Q: The target is an ASCH domain-containing protein from Lentisphaerota: MKVLSVRQPWAWLIVSGFKNIENRTWKTDYRGELFIHASQGFDWTALEWLEQFWEYQTLVCRHFGIRGPSITMRKEEFGAIVGYADLTDCVRNANSIWAMPGCWHWELHRALQLAPIQMKGRLGIFEIPEPEALR

The starting minibinder is: RRFFREEMVRYVLDELDSGSGEYNVMLILVLLRKFGGRAEKLYREMVRVFKKTLDSEAFQEYIQRNREEFREVFREALEELERSR

This is the structural model for those sequences.
Amino acid sequence: MKVLSVRQPWAWLIVSGFKNIENRTWKTDYRGELFIHASQGFDWTALEWLEQFWEYQTLVCRHFGIRGPSITMRKEEFGAIVGYADLTDCVRNANSIWAMPGCWHWELHRALQLAPIQMKGRLGIFEIPEPEALR
Amino acid sequence: RRFFREEMVRYVLDELDSGSGEYNVMLILVLLRKFGGRAEKLYREMVRVFKKTLDSEAFQEYIQRNREEFREVFREALEELERSR
Repeated sequence: MKVLSVRQPWAWLIVSGFKNIENRTWKTDYRGELFIHASQGFDWTALEWLEQFWEYQTLVCRHFGIRGPSITMRKEEFGAIVGYADLTDCVRNANSIWAMPGCWHWELHRALQLAPIQMKGRLGIFEIPEPEALR
Repeated sequence: RRFFREEMVRYVLDELDSGSGEYNVMLILVLLRKFGGRAEKLYREMVRVFKKTLDSEAFQEYIQRNREEFREVFREALEELERSR
């Protein structure tokens, strides 16, 4: 199975279906199932993006409530595979609030969250045997 | 804008008042960053707790233990936003 390491909370946002773009400085020709490995680190710059995301959600909803994700992360969801998505395209001009200017935009669809599977991450897309737990 | 932040602060206060125990931790962090003084101190403490634990349950426990201080901070924030209308 093909795996990509992503920092939290971005990994959670992907596998929960909220984030449809992964930003990278490099492109890939790979298409298909991409398992998301949450690395050990937390990306604190995400807080600025989350405010913008929640502002957008509130403005378009009829109810006066918070519609953004209630992001929860357990210790087990660091250094672990946490789900997968379908990598369908890799472009420079994705039309998404998640698309960072100046990056390759990896388009992700059909995300699914999984019970965490502990493992070490690697650089780039790496391949591992399918764990018995995923059967 | 100011109505959006006001709504988010009210939502957080409702969570704190209910004591249901599942706070929107990331929203609380986002809001605390926007206000100075005691809010900034709480933000820094929450970041410190998370860096040591990497677990949102530790955040829940910290917020619950310090619930009154969080209420005071968010009440002050709400009053400031209302004065700015």

Where do they meet?

A: On the target's helical face, around W44, L47, E51 and W54, and on loops carrying F42, T72 to K75, and F78. All structures and binding outcomes here are model predictions, not measurements.

Q: Binder L27, in helix 2, packs on target W54; binder loop residue L54 touches target F78 and bonds backbone to backbone with K75. Does L27I/L54A improve or worsen binding?

A: It is predicted to worsen it greatly, leaving no reliable pose. Alanine's smaller size or isoleucine's branching may spoil the packing.

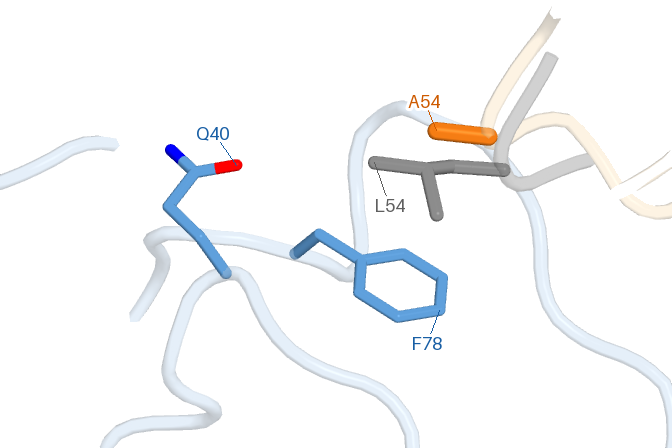
L54A laid onto the earlier pose near target Q40 and F78, with the old side chain gray, the new orange and target residues blue. Throughout, dashed lines are the polar contacts of just the one model drawn; the text goes by what most predictions agree on, which may be fewer bonds.

Q: Binder N24 touches target S70, M26 touches F42, W54 and I71, L27 touches W54, and K34 pairs with E51. Does N24D/M26R/L27V/K34E bind better?

A: No, far worse in the model, which cannot place it confidently. Arginine among hydrophobic residues and glutamate facing glutamate are both plausible causes.

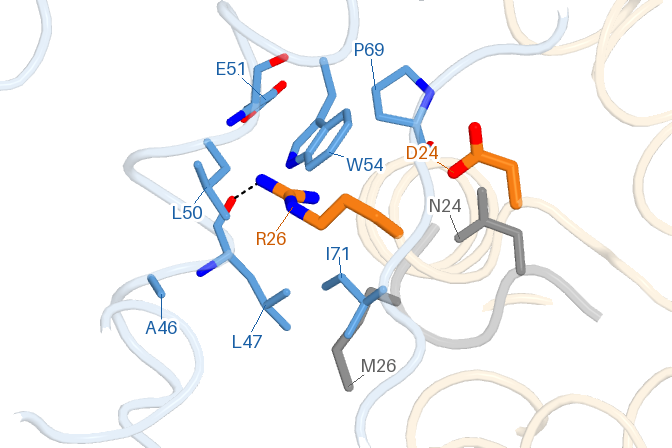
M26R and N24D near target L47, W54, P69 and I71.

Q: Binder E7 grazes target T58, Y43 rests on L47, and E57 pairs with R74. Does E7P/Y43F/E57M hold on more tightly?

A: Seemingly not; its predicted grip stays similar. The new residues pack on the same partners, suggesting the tyrosine hydroxyl and that salt bridge are dispensable.

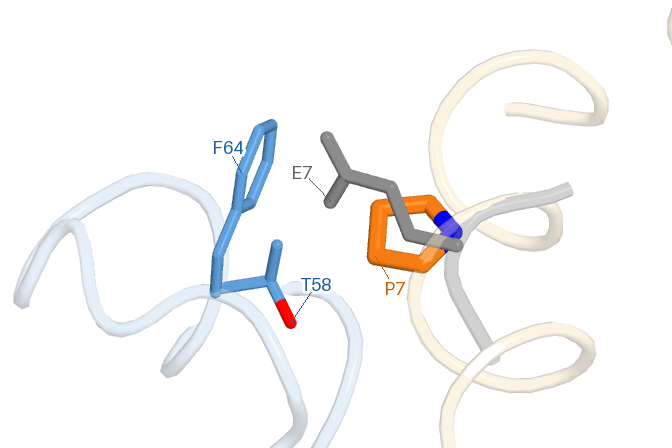
E7P near target T58 and F64.

Q: E7P/M26I/L29N/E57D revisits three of those positions and replaces binder L29, which packs on target L47. Should binding stay intact or change?

A: Expect a large change for the worse, with no dependable pose. E7P is tolerated in the previous mutant, so disrupted hydrophobic packing at binder 26 or 29 seems likelier.

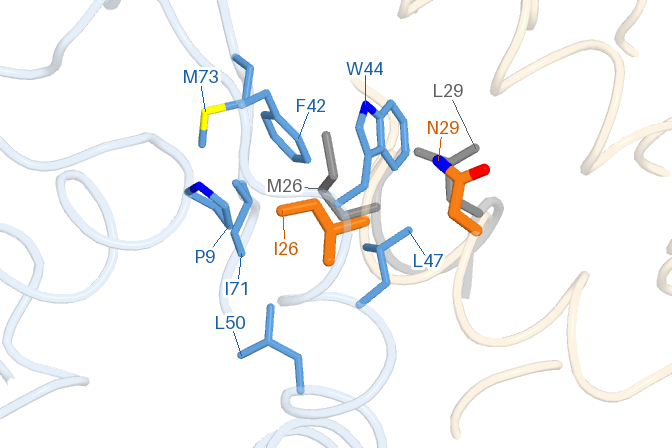
M26I and L29N near target F42, W44, L47 and I71.

Q: Binder L54 touches target F78, while S56, in helix 4, touches T72 and hydrogen-bonds to M73's backbone. Would L54F/S56D strengthen the grip?

A: No, predicted binding stays roughly level. Phenylalanine adds target F42 while aspartate loses the M73 bonds, perhaps an even trade.

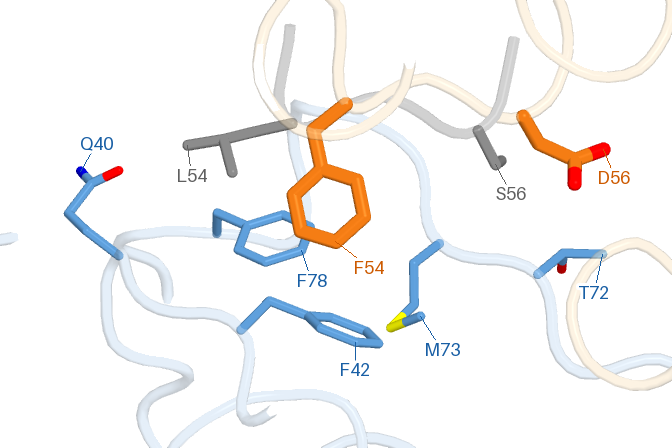
L54F and S56D near target F42, T72, M73 and F78.

Q: Binder K51, in helix 3, lies against target W44, and S56 holds M73's backbone. What is the expected effect of K51E/S56T?

A: It is expected to enhance binding, and becomes the baseline. Glutamate hydrogen-bonds to target W44, threonine keeps the M73 bonds, and binder F50 now reaches M73. Either mutation could be responsible.

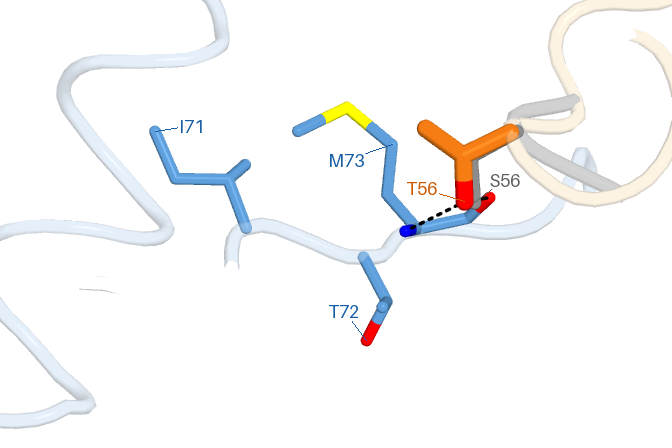
S56T near target I71, T72 and M73.

Q: Binder M8, in helix 1, touches target I66, L54 lies on K75 and F78, and E57 now has no stable partner. Does M8L/L54K/E57Q help or hurt?

A: It helps in the prediction, and is carried forward. Binder L8 adds target W54 and T58, a plausible source of the gain. Lysine keeps leucine's contacts, presumably through its long hydrocarbon stem, and glutamine stays unengaged.

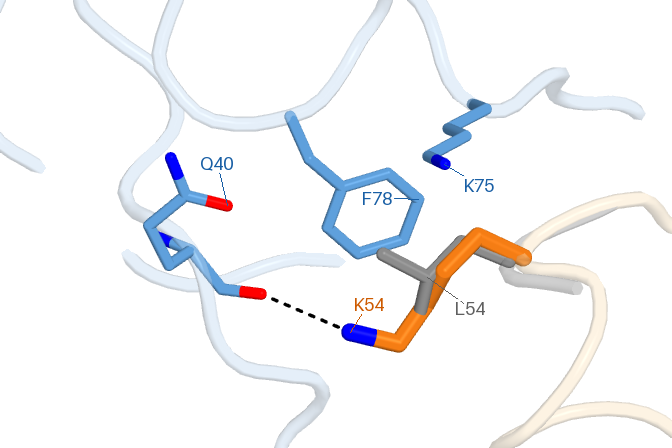
L54K near target Q40, K75 and F78.

Q: Binder E7 brushes target T58 and R62, and loop residue D55 touches R74. Is binding better with E7W/D55F?

A: No, it is predicted to be far worse. Tryptophan packs on target T58 and R62, and phenylalanine on K75, but binder V30 loses target W54 and F50 loses M73. The added bulk may unseat central contacts.

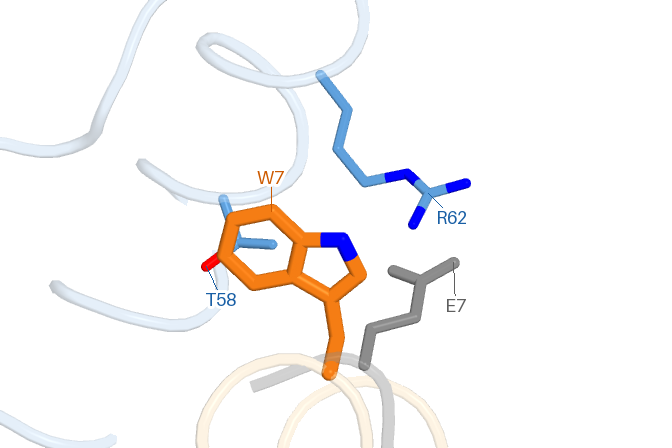
E7W near target T58 and R62.

Q: Binder V30 meets target L47, E51 and W54; binder F50 meets F42, W44, M73 and F78. Does V30F/F50W hold more tightly?

A: Seemingly not; its modelled grip loosens sharply. Both keep their partners and F30 adds target E48, but binder K34 loses its salt bridge to target E51. The larger rings may crowd the interface.

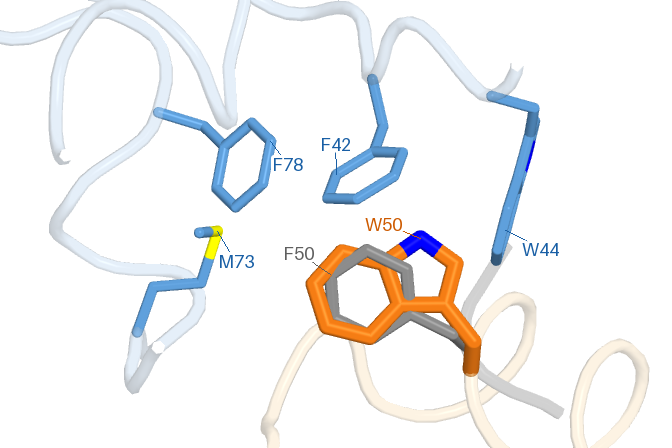
F50W near target F42, W44, M73 and F78.

Q: Binder E7 skims target T58, L29 and R33 touch L47, R33 also pairs with E48, and F59 grazes W44. Does E7D/L29M/R33S/F59L leave binding intact or change it?

A: It changes predicted binding for the better, giving a new baseline. Methionine packs on target W44, D7 still skims T58, and S33 and L59 make no lasting contact. These contacts do not clearly explain the gain.

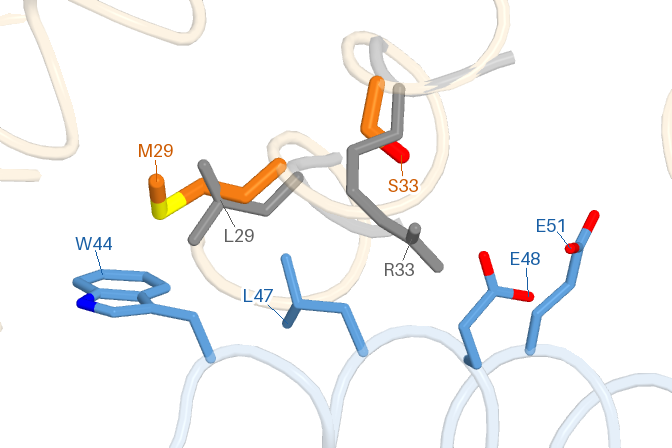
L29M and R33S near target W44, L47 and E48.

Q: Binder R5 pairs with target E51, Y11 hydrogen-bonds to R67, and F35 has no steady partner. Would R5N/Y11I/F35M strengthen the grip?

A: No, computed binding hardly moves. Asparagine makes a backbone hydrogen bond with target E51 and touches E55, isoleucine reaches T58, and methionine stays free. Helix 1 seems to accept alternative contacts.

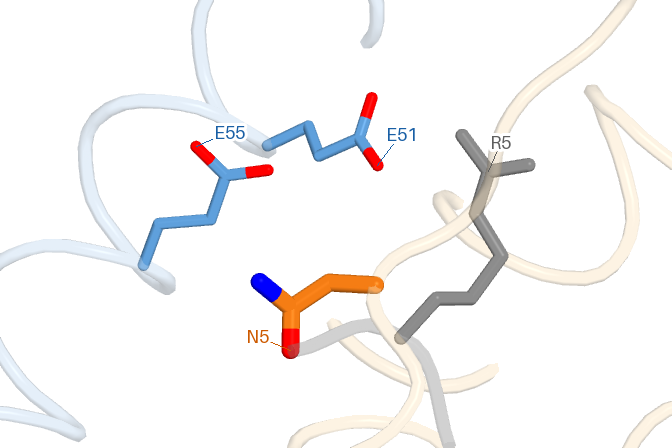
R5N near target E51 and E55.

Q: Binder loop residue E22 lacks a stable contact, and M29 lies on target W44. What should I expect from E22D/M29L?

A: No real effect on predicted binding, despite a new salt bridge from aspartate to target R67. Leucine also reaches W44, so methionine itself probably does not explain the earlier gain.

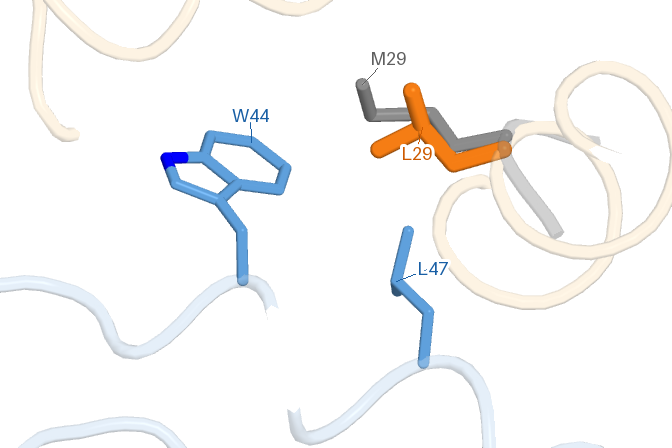
M29L near target W44 and L47.

Q: Binder D7 grazes target T58, binder M29 and E51 engage W44, and binder K54 touches K75 and F78. Does D7N/M29I/E51I/K54Y improve or worsen binding?

A: The model says it worsens it. Binder I29 shifts to target L47, I51 loses the W44 hydrogen bond, Y54 stops packing on K75, and N7 remains marginal. Binder F50 also loses M73 and F78, so the aromatic patch seems less well covered.

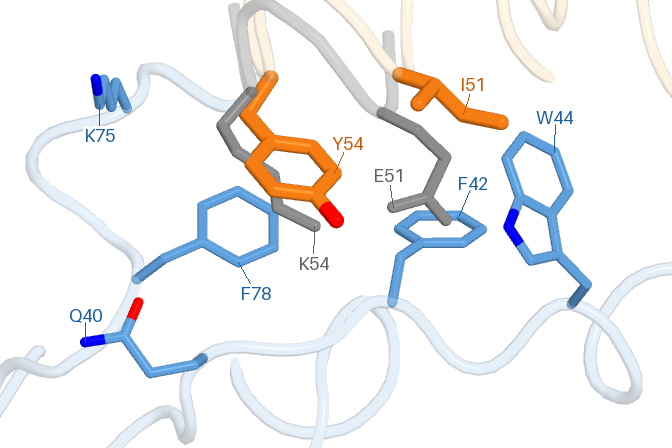
K54Y and E51I near target F42, W44, K75 and F78.

Q: Binder F4 packs on target E55, R5 pairs with target E51, and T56 holds T72 and M73. Does F4E/R5H/T56S bind better?

A: No, worse, as predicted. Serine keeps threonine's contacts and histidine hydrogen-bonds to target E51 and E55, but binder F50 loses M73. That loss, or placing binder E4 against acidic E55, may be the cost.

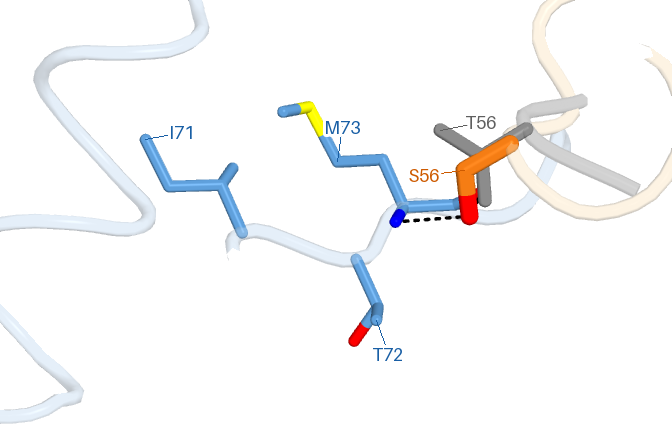
T56S near target I71, T72 and M73.

Q: Binder R5 pairs with target E51, M29 touches W44, and E40 in helix 3 is unengaged. Does R5N/M29L/E40A hold more tightly?

A: Seemingly not; the computed grip is similar. Leucine keeps target W44, while asparagine and alanine make no steady contact, so the R5 salt bridge looks optional.

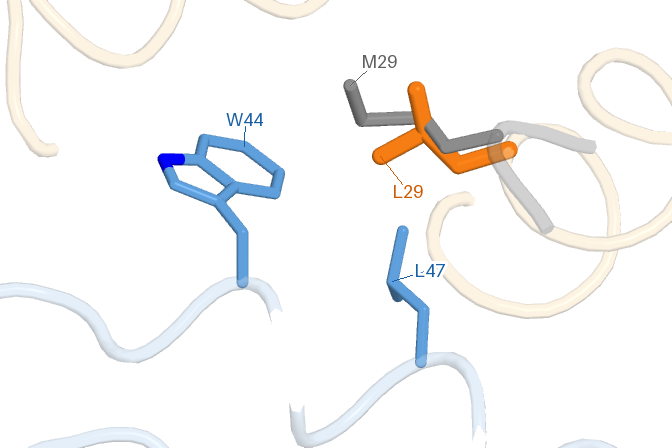
M29L near target W44 and L47.

Q: Binder V47 rests on target W44, T53 brushes K75, and T56 bonds to M73's backbone. Would V47F/T53W/T56L preserve binding or change it?

A: Predicted binding changes, much for the worse. Phenylalanine keeps target W44 and tryptophan finds no partner. Leucine touches M73 without the hydrogen bonds, and binder F50 loses M73. The aspartate mutant tolerates losing those bonds, so bulk may matter too.

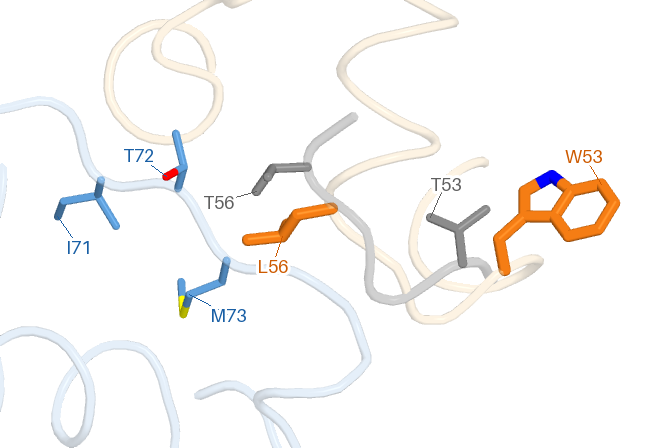
T56L and T53W near target I71, T72 and M73.

Q: Binder L8 touches target W54, N24 bonds to P69's backbone, M29 touches W44, and K54 lies on K75 and F78. Would L8W/N24D/M29Q/K54P strengthen the grip?

A: No, it weakens the modelled grip. Tryptophan and glutamine gain contacts, but aspartate loses the P69 bond, proline stops packing on K75, and binder F50 again loses M73. Those losses may outweigh the additions.

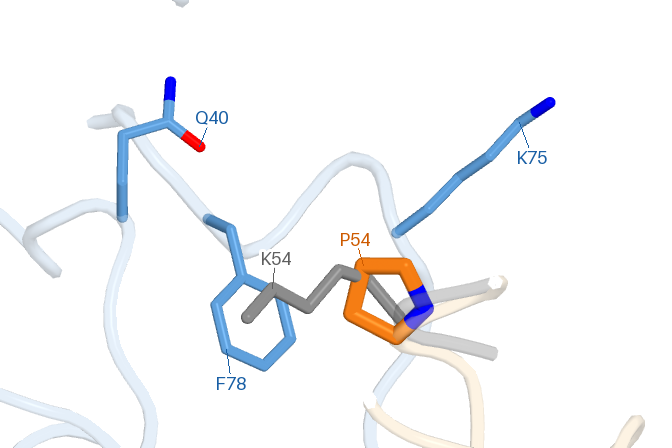
K54P near target Q40, K75 and F78.

Q: Which design comes out best?

A: The baseline carrying E7D/M8L/L29M/R33S/K51E/L54K/S56T/E57Q/F59L, predicted to bind far better than the start: RRFFREDLVRYVLDELDSGSGEYNVMLIMVLLSKFGGRAEKLYREMVRVFEKTKDTQALQEYIQRNREEFREVFREALEELERSR

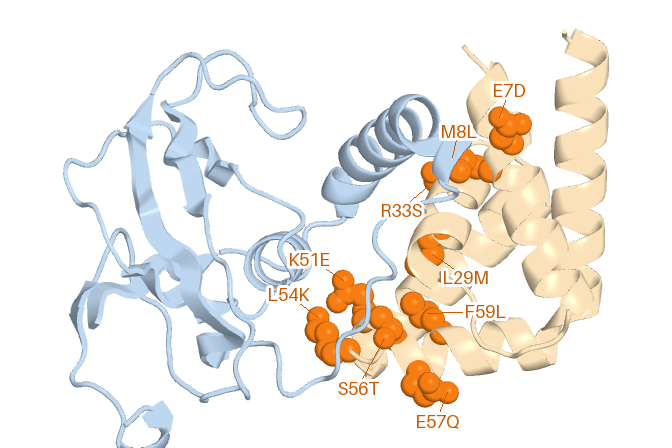
The final complex, with the target pale blue, the binder pale orange and side chains changed from the start as orange spheres.

Q: What does this target want from a binder?

A: The predictions favor moderately sized hydrophobic side chains on its helical face: binder L8, L27 and V30 on target W54, M26 on F42 and I71, and methionine or leucine at 29 on W44. Binder F50 spans target F42, W44, M73 and F78, and its M73 contact disappears in several weaker mutants.

Around that core, they favor glutamate at binder 51 bonding to target W44, threonine at 56 bonding to M73's backbone, and lysine at 34 facing target E48 and E51. Binder 54 bonds to K75's backbone and accepts lysine, leucine or phenylalanine against F78. Salt bridges from binder 5, 22, 33 and 57 look optional.

They disfavor enlarging binder 30 and 50 together, piling bulk onto 47, 53 and 56, and putting charged or polar residues at 26 or 29. Because these mutations come in groups, each single-position preference remains an inference.